Side-chain recognition between a minibinder and a NadR/Ttd14 AAA domain

The starting design is a helical minibinder of 63 residues, set against a NadR/Ttd14 AAA domain-containing protein from Cytophagales.

Target sequence: MPLYIISGGPGAGKTTLLGALRAAGFAGADEVSRQLIQEQVALGSSRVPWRDLAGFAELALARMVADYEAAVQRGGVTFFDRGLPDIVAYLEVAGLPVPAACYAAVDAHPYQPLVFLAPPWAEIYVNDAERWQTFAEATALHGVLRRIYQRLGFAVLELPKTPVAARVAFVRAAAGL

Starting design: MDDLDDLLDELKEEYKDDEDIRRDFRNGRLFFLFFDDPEDRRAFLAYLERFFEKIRRRRRRRR

The binder rests mainly on its second and third helices. From the second, F31 and F34 reach into hydrophobic surfaces around target Y90, while the third lays aromatic side chains along target I37 and W50. All structures and binding effects here are calculated, and experiments would be needed to confirm them.

The first variant is F34D. Binder F34, in the second helix, lies among target R82, A89, Y90, V93, L141 and L145, and its backbone hydrogen-bonds to R82. The variant is predicted to bind more weakly, and its placement is uncertain. A small, charged side chain is probably a poor substitute in so nonpolar a pocket.

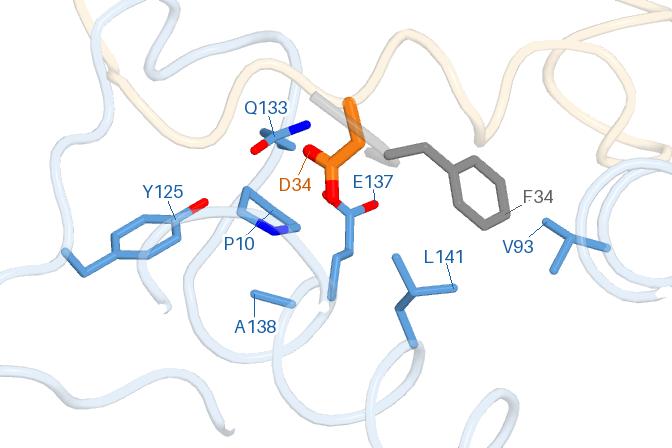
F34D laid onto the earlier pose near target V93, E137 and L141, with the old side chain gray, the new one orange and target residues blue. Each close-up shows one of several predicted models, with close polar atoms joined by dashes; the text counts only contacts that most of the models share.

N27H changes a second-helix asparagine that only grazes target P49, L53 and A94. Predicted binding is much tighter, and this becomes the working design. The histidine settles against target L53, A94 and L96, its larger, flat ring apparently covering a patch that asparagine leaves mostly bare.

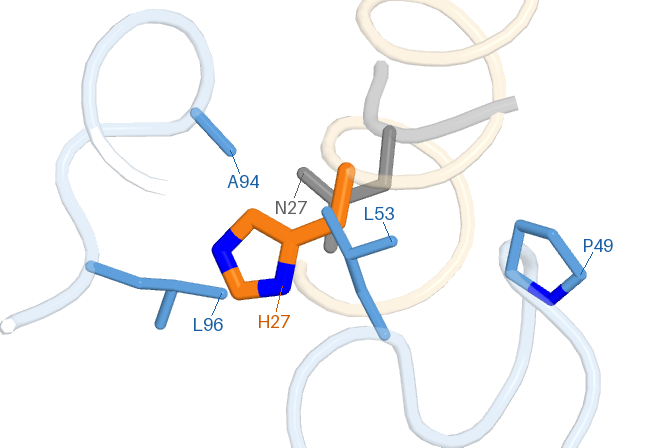
N27H with target P49, L53, A94 and L96.

In the working design, F44 of the third helix touches target R34, I37 and W132. With F44Y, the binder is predicted to bind more tightly, and the mutation is kept. Tyrosine meets target W50 and W132, while the backbones of binder F32 and F35 gain hydrogen bonds to target Q133. The benefit may come from this rearrangement, since the hydroxyl has no evident partner.

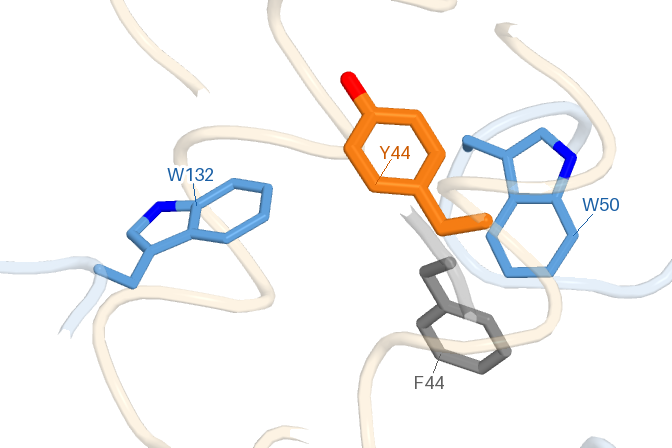
F44Y with target W50 and W132, the old binder laid onto the new pose.

D5F+F25I+A43L alters all three helices. Binder D5 and F25 have no lasting target contact, and A43 touches target W50. The combination is predicted to bind much more tightly and becomes the working design. Leucine rests on target Q38, I25 only brushes target W50, and F5 still has no steady partner. Binder D24 also gains a salt bridge to target R51. This variant alone cannot apportion the credit.

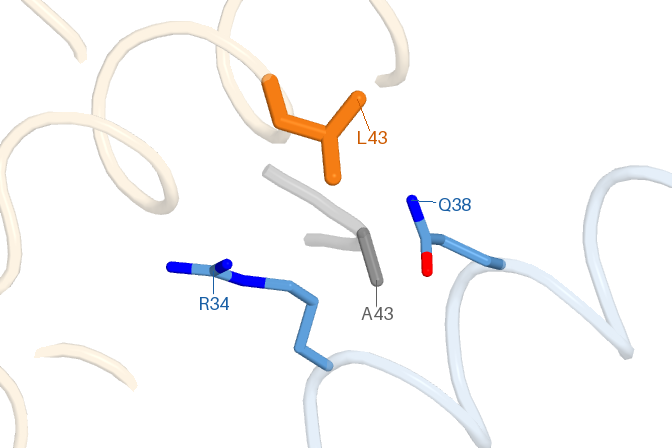
A43L with target R34 and Q38, the old binder laid onto the new pose.

F35V acts on the loop after the second helix, where phenylalanine contacts target E31, S33, R82 and Y90. Much weaker binding is predicted, with no reliable placement for the binder. Valine is hydrophobic too, but probably too short to span these residues.

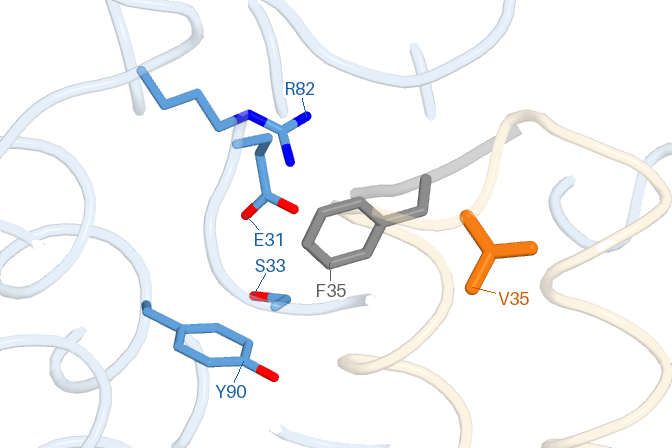
F35V with target E31, S33, R82 and Y90.

F34I returns to the ring that sits among target A89, Y90, V93, L141 and L145. This variant is predicted to bind much more weakly. Isoleucine keeps the backbone hydrogen bond to target R82 and touches Y90 and L141, but loses the rest of the pocket as the binder shifts. Taken with F34D, this suggests that the site needs the size and shape of a ring as well as nonpolar character.

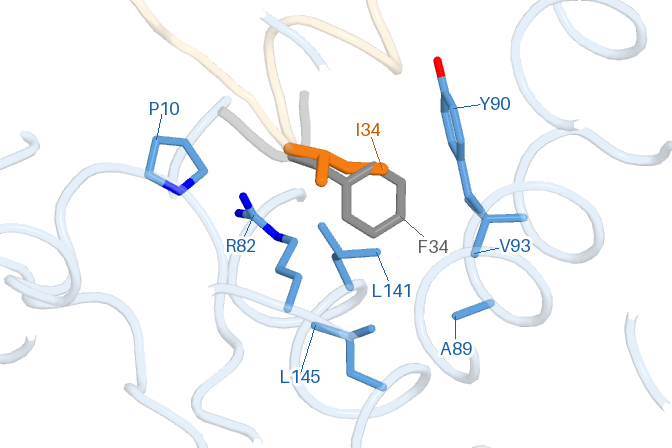
F34I with target R82, A89, Y90, V93, L141 and L145.

D24N+L33A+K54E replaces the aspartate paired with target R51, a leucine resting on target E137, and a third-helix lysine with no steady target contact. Predicted binding is about the same, and the working design stands. N24 stays against R51 and hydrogen-bonds to its backbone, perhaps making up for the salt bridge. A33 barely reaches the target, and E54 stays clear. None of the original side chains seems indispensable, though opposing effects could cancel.

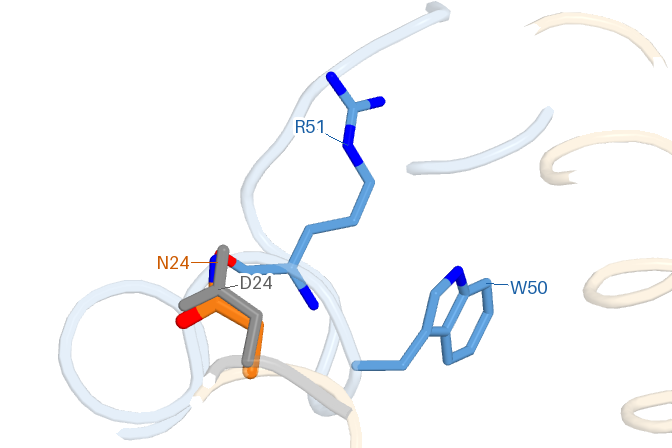
D24N with target W50 and R51.

L43A restores the starting alanine in the third helix, where leucine lies against target Q38. The binder is predicted to bind much more weakly. Alanine touches target W50 instead and presumably cannot reach Q38. This single reversal indicates that leucine contributes to the earlier triple mutation's gain.

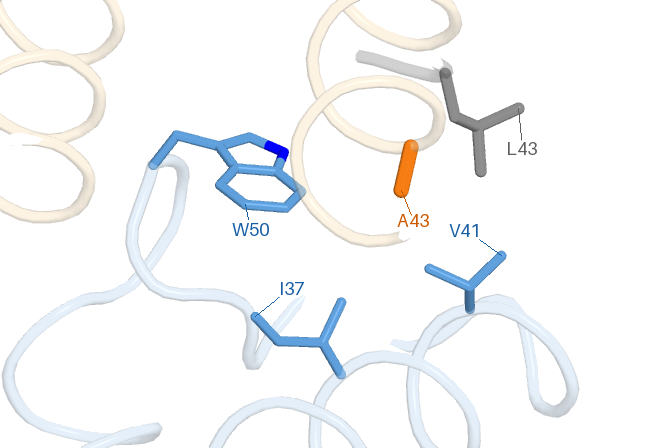
L43A with target I37, V41 and W50, the old binder laid onto the new pose.

Binder D40, in the third helix, forms a salt bridge with target R34. For D40A, the prediction is much weaker binding. Alanine only skims target I37 and W50, and the binder shifts, separating its D24 from target R51 and its H27 from target A94. The charge pair likely helps hold the whole binder in register.

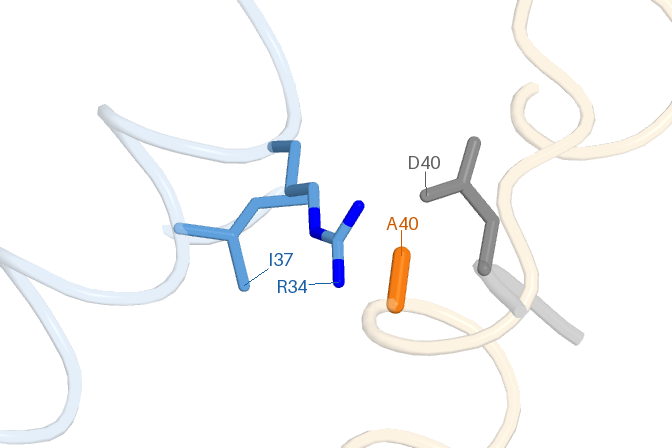
D40A with target R34 and I37.

F5K changes a first-helix residue that has no persistent contact with the target. The variant is predicted to bind much more weakly. Lysine has no such contact either, yet binder Y44 and Y47 both leave target I37. Direct contacts at position 5 do not explain the result; phenylalanine may support the binder's own fold.

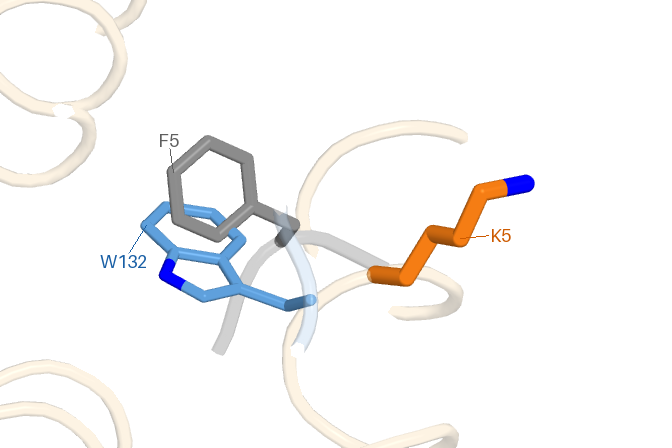
F5K with target W132.

In D24N+E39P+F51Y, the original D24 pairs with target R51, while in the third helix E39 grazes target R34 and F51 lies on target W50 and R51. Predicted binding becomes much weaker. In a shifted pose, N24 hydrogen-bonds to the backbone of W50, P39 touches R34, and Y51 has no steady contact. Because D24N is tolerated in another combination, the lost aromatic contact or proline's constraint on the helix is a likelier cause, though neither is isolated.

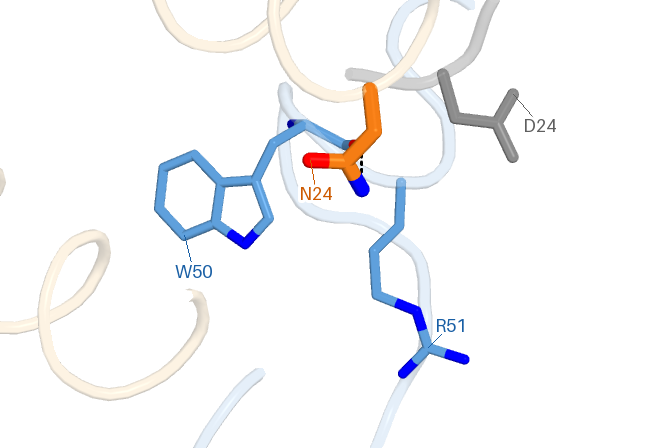
D24N with target W50 and R51.

Y47L replaces a third-helix tyrosine that spans target I37, Q38, V41 and W50. The result is predicted to bind more weakly. Leucine retains the other partners but misses W50, and binder D36 loses its hydrogen bond to the backbone of target G11. The ring's longer reach probably matters here.

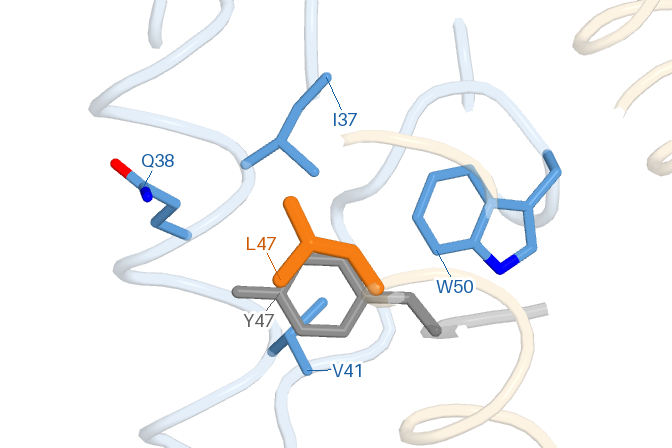
Y47L with target I37, Q38, V41 and W50.

D24N+F32V+L33S changes second-helix residues that contact target R51, W50 and E137, respectively. Weaker binding is predicted. N24 moves to W50, V32 touches target W132, and the backbone of S33 hydrogen-bonds to target Q133. Binder F31 also loses target L53, and binder F35 loses target Y90. Smaller side chains may loosen the neighboring aromatic contacts, but no single mutation can be blamed.

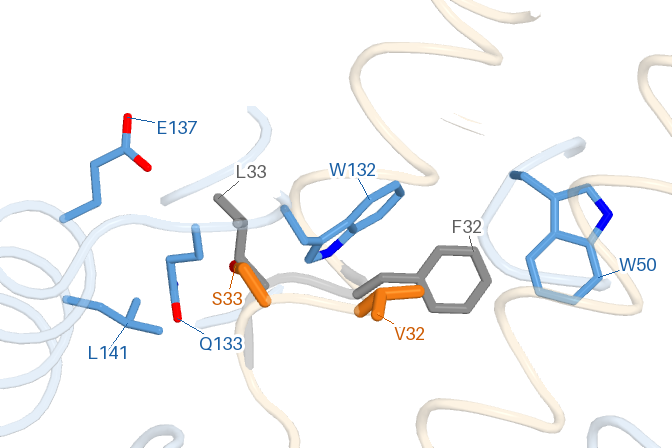
L33S and F32V with target W50, W132, Q133, E137 and L141.

L43F puts a ring in place of the leucine beside target Q38. This binder is predicted to bind much more weakly, and it has no well-defined position on the target. Since alanine also fares poorly, the site seems to suit an intermediate size, with phenylalanine perhaps too bulky or rigid.

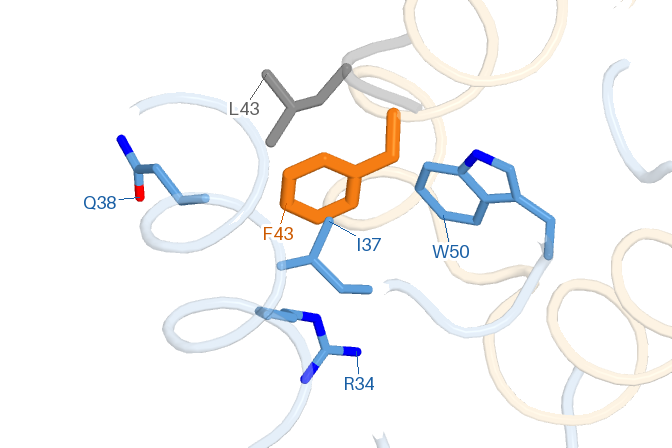
L43F with target R34, I37, Q38 and W50.

D3S+D40F+L48I changes an aspartate near the N-terminus with no lasting target contact, the aspartate paired with target R34, and a third-helix leucine on target W50. The prediction is for much weaker binding. The binder shifts, F40 lies against target R34 and I37, and neither S3 nor I48 holds a contact. Losing the salt bridge is a plausible cause, as with D40A, although the other mutations may contribute.

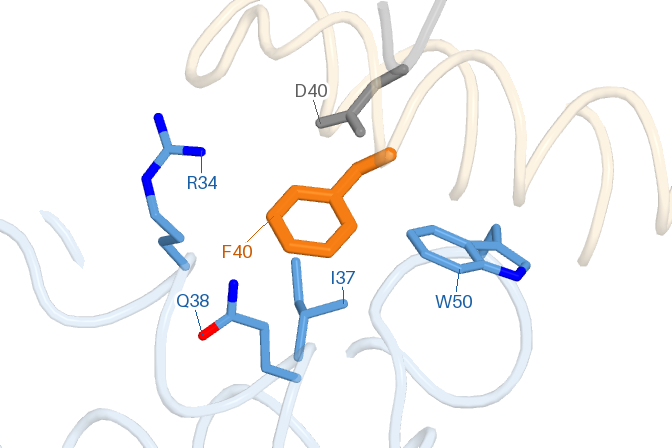
D40F with target R34, I37, Q38 and W50, the old binder laid onto the new pose.

R26V replaces a second-helix arginine that makes only glancing contact with target A94. The variant is predicted to bind much more weakly. Valine has no steady partner, and in the shifted pose binder D24 leaves target R51 and binder H27 leaves A94. Arginine's faint contact hardly accounts for this; β-branched valine may instead unsettle the helix.

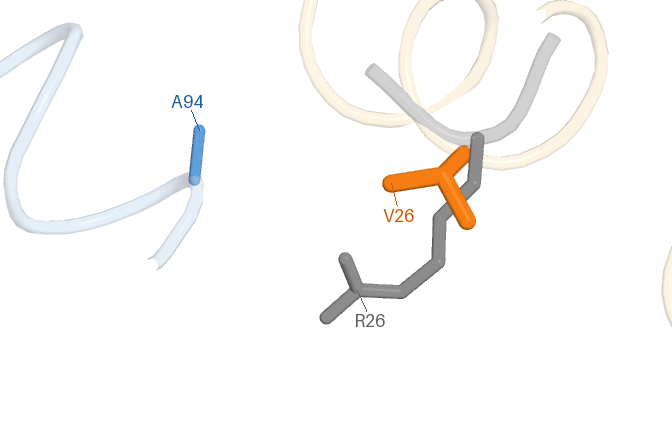
R26V with target A94.

The best design overall carries D5F+F25I+N27H+A43L+F44Y. It is predicted to bind much more tightly than the starting design, with a confidently modelled interface.

Final design: MDDLFDLLDELKEEYKDDEDIRRDIRHGRLFFLFFDDPEDRRLYLAYLERFFEKIRRRRRRRR

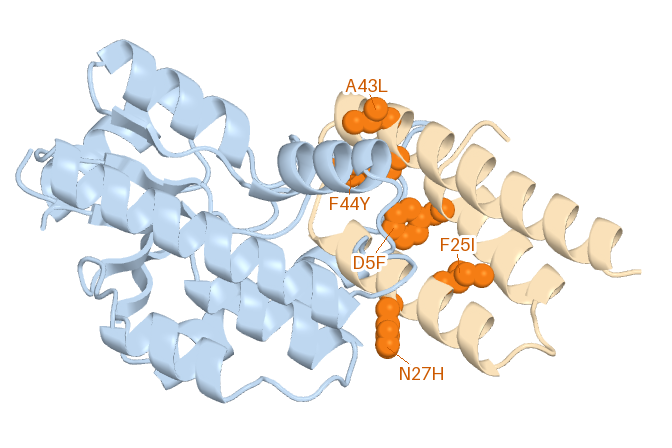
The final complex, with the target pale blue, the binder pale orange and the side chains that differ from the start as orange spheres.

The predictions favor an aromatic center on this target. Binder F34 fills the pocket lined by target A89, Y90, V93, L141 and L145, and binder F35 spans target S33, R82 and Y90. Binder F31 sits alongside on target L53 and F56, though it is never varied. At the edge, histidine suits position 27, against target L53, A94 and L96.

Along the third helix, the predictions favor aspartate at position 40 for target R34, a medium-sized leucine at 43 for target Q38, and tyrosines at 44 and 47 over target I37. Binder Y47, L48 and F51 together cover target W50. Positions 24, 33 and 54 appear more forgiving. The changes to avoid are smaller side chains at 34, 35 and 47, alanine or phenylalanine at 43, and loss of the charge at 40. Binder F5 and R26 are also worth keeping, because replacing either greatly weakens predicted binding even though they scarcely meet the target.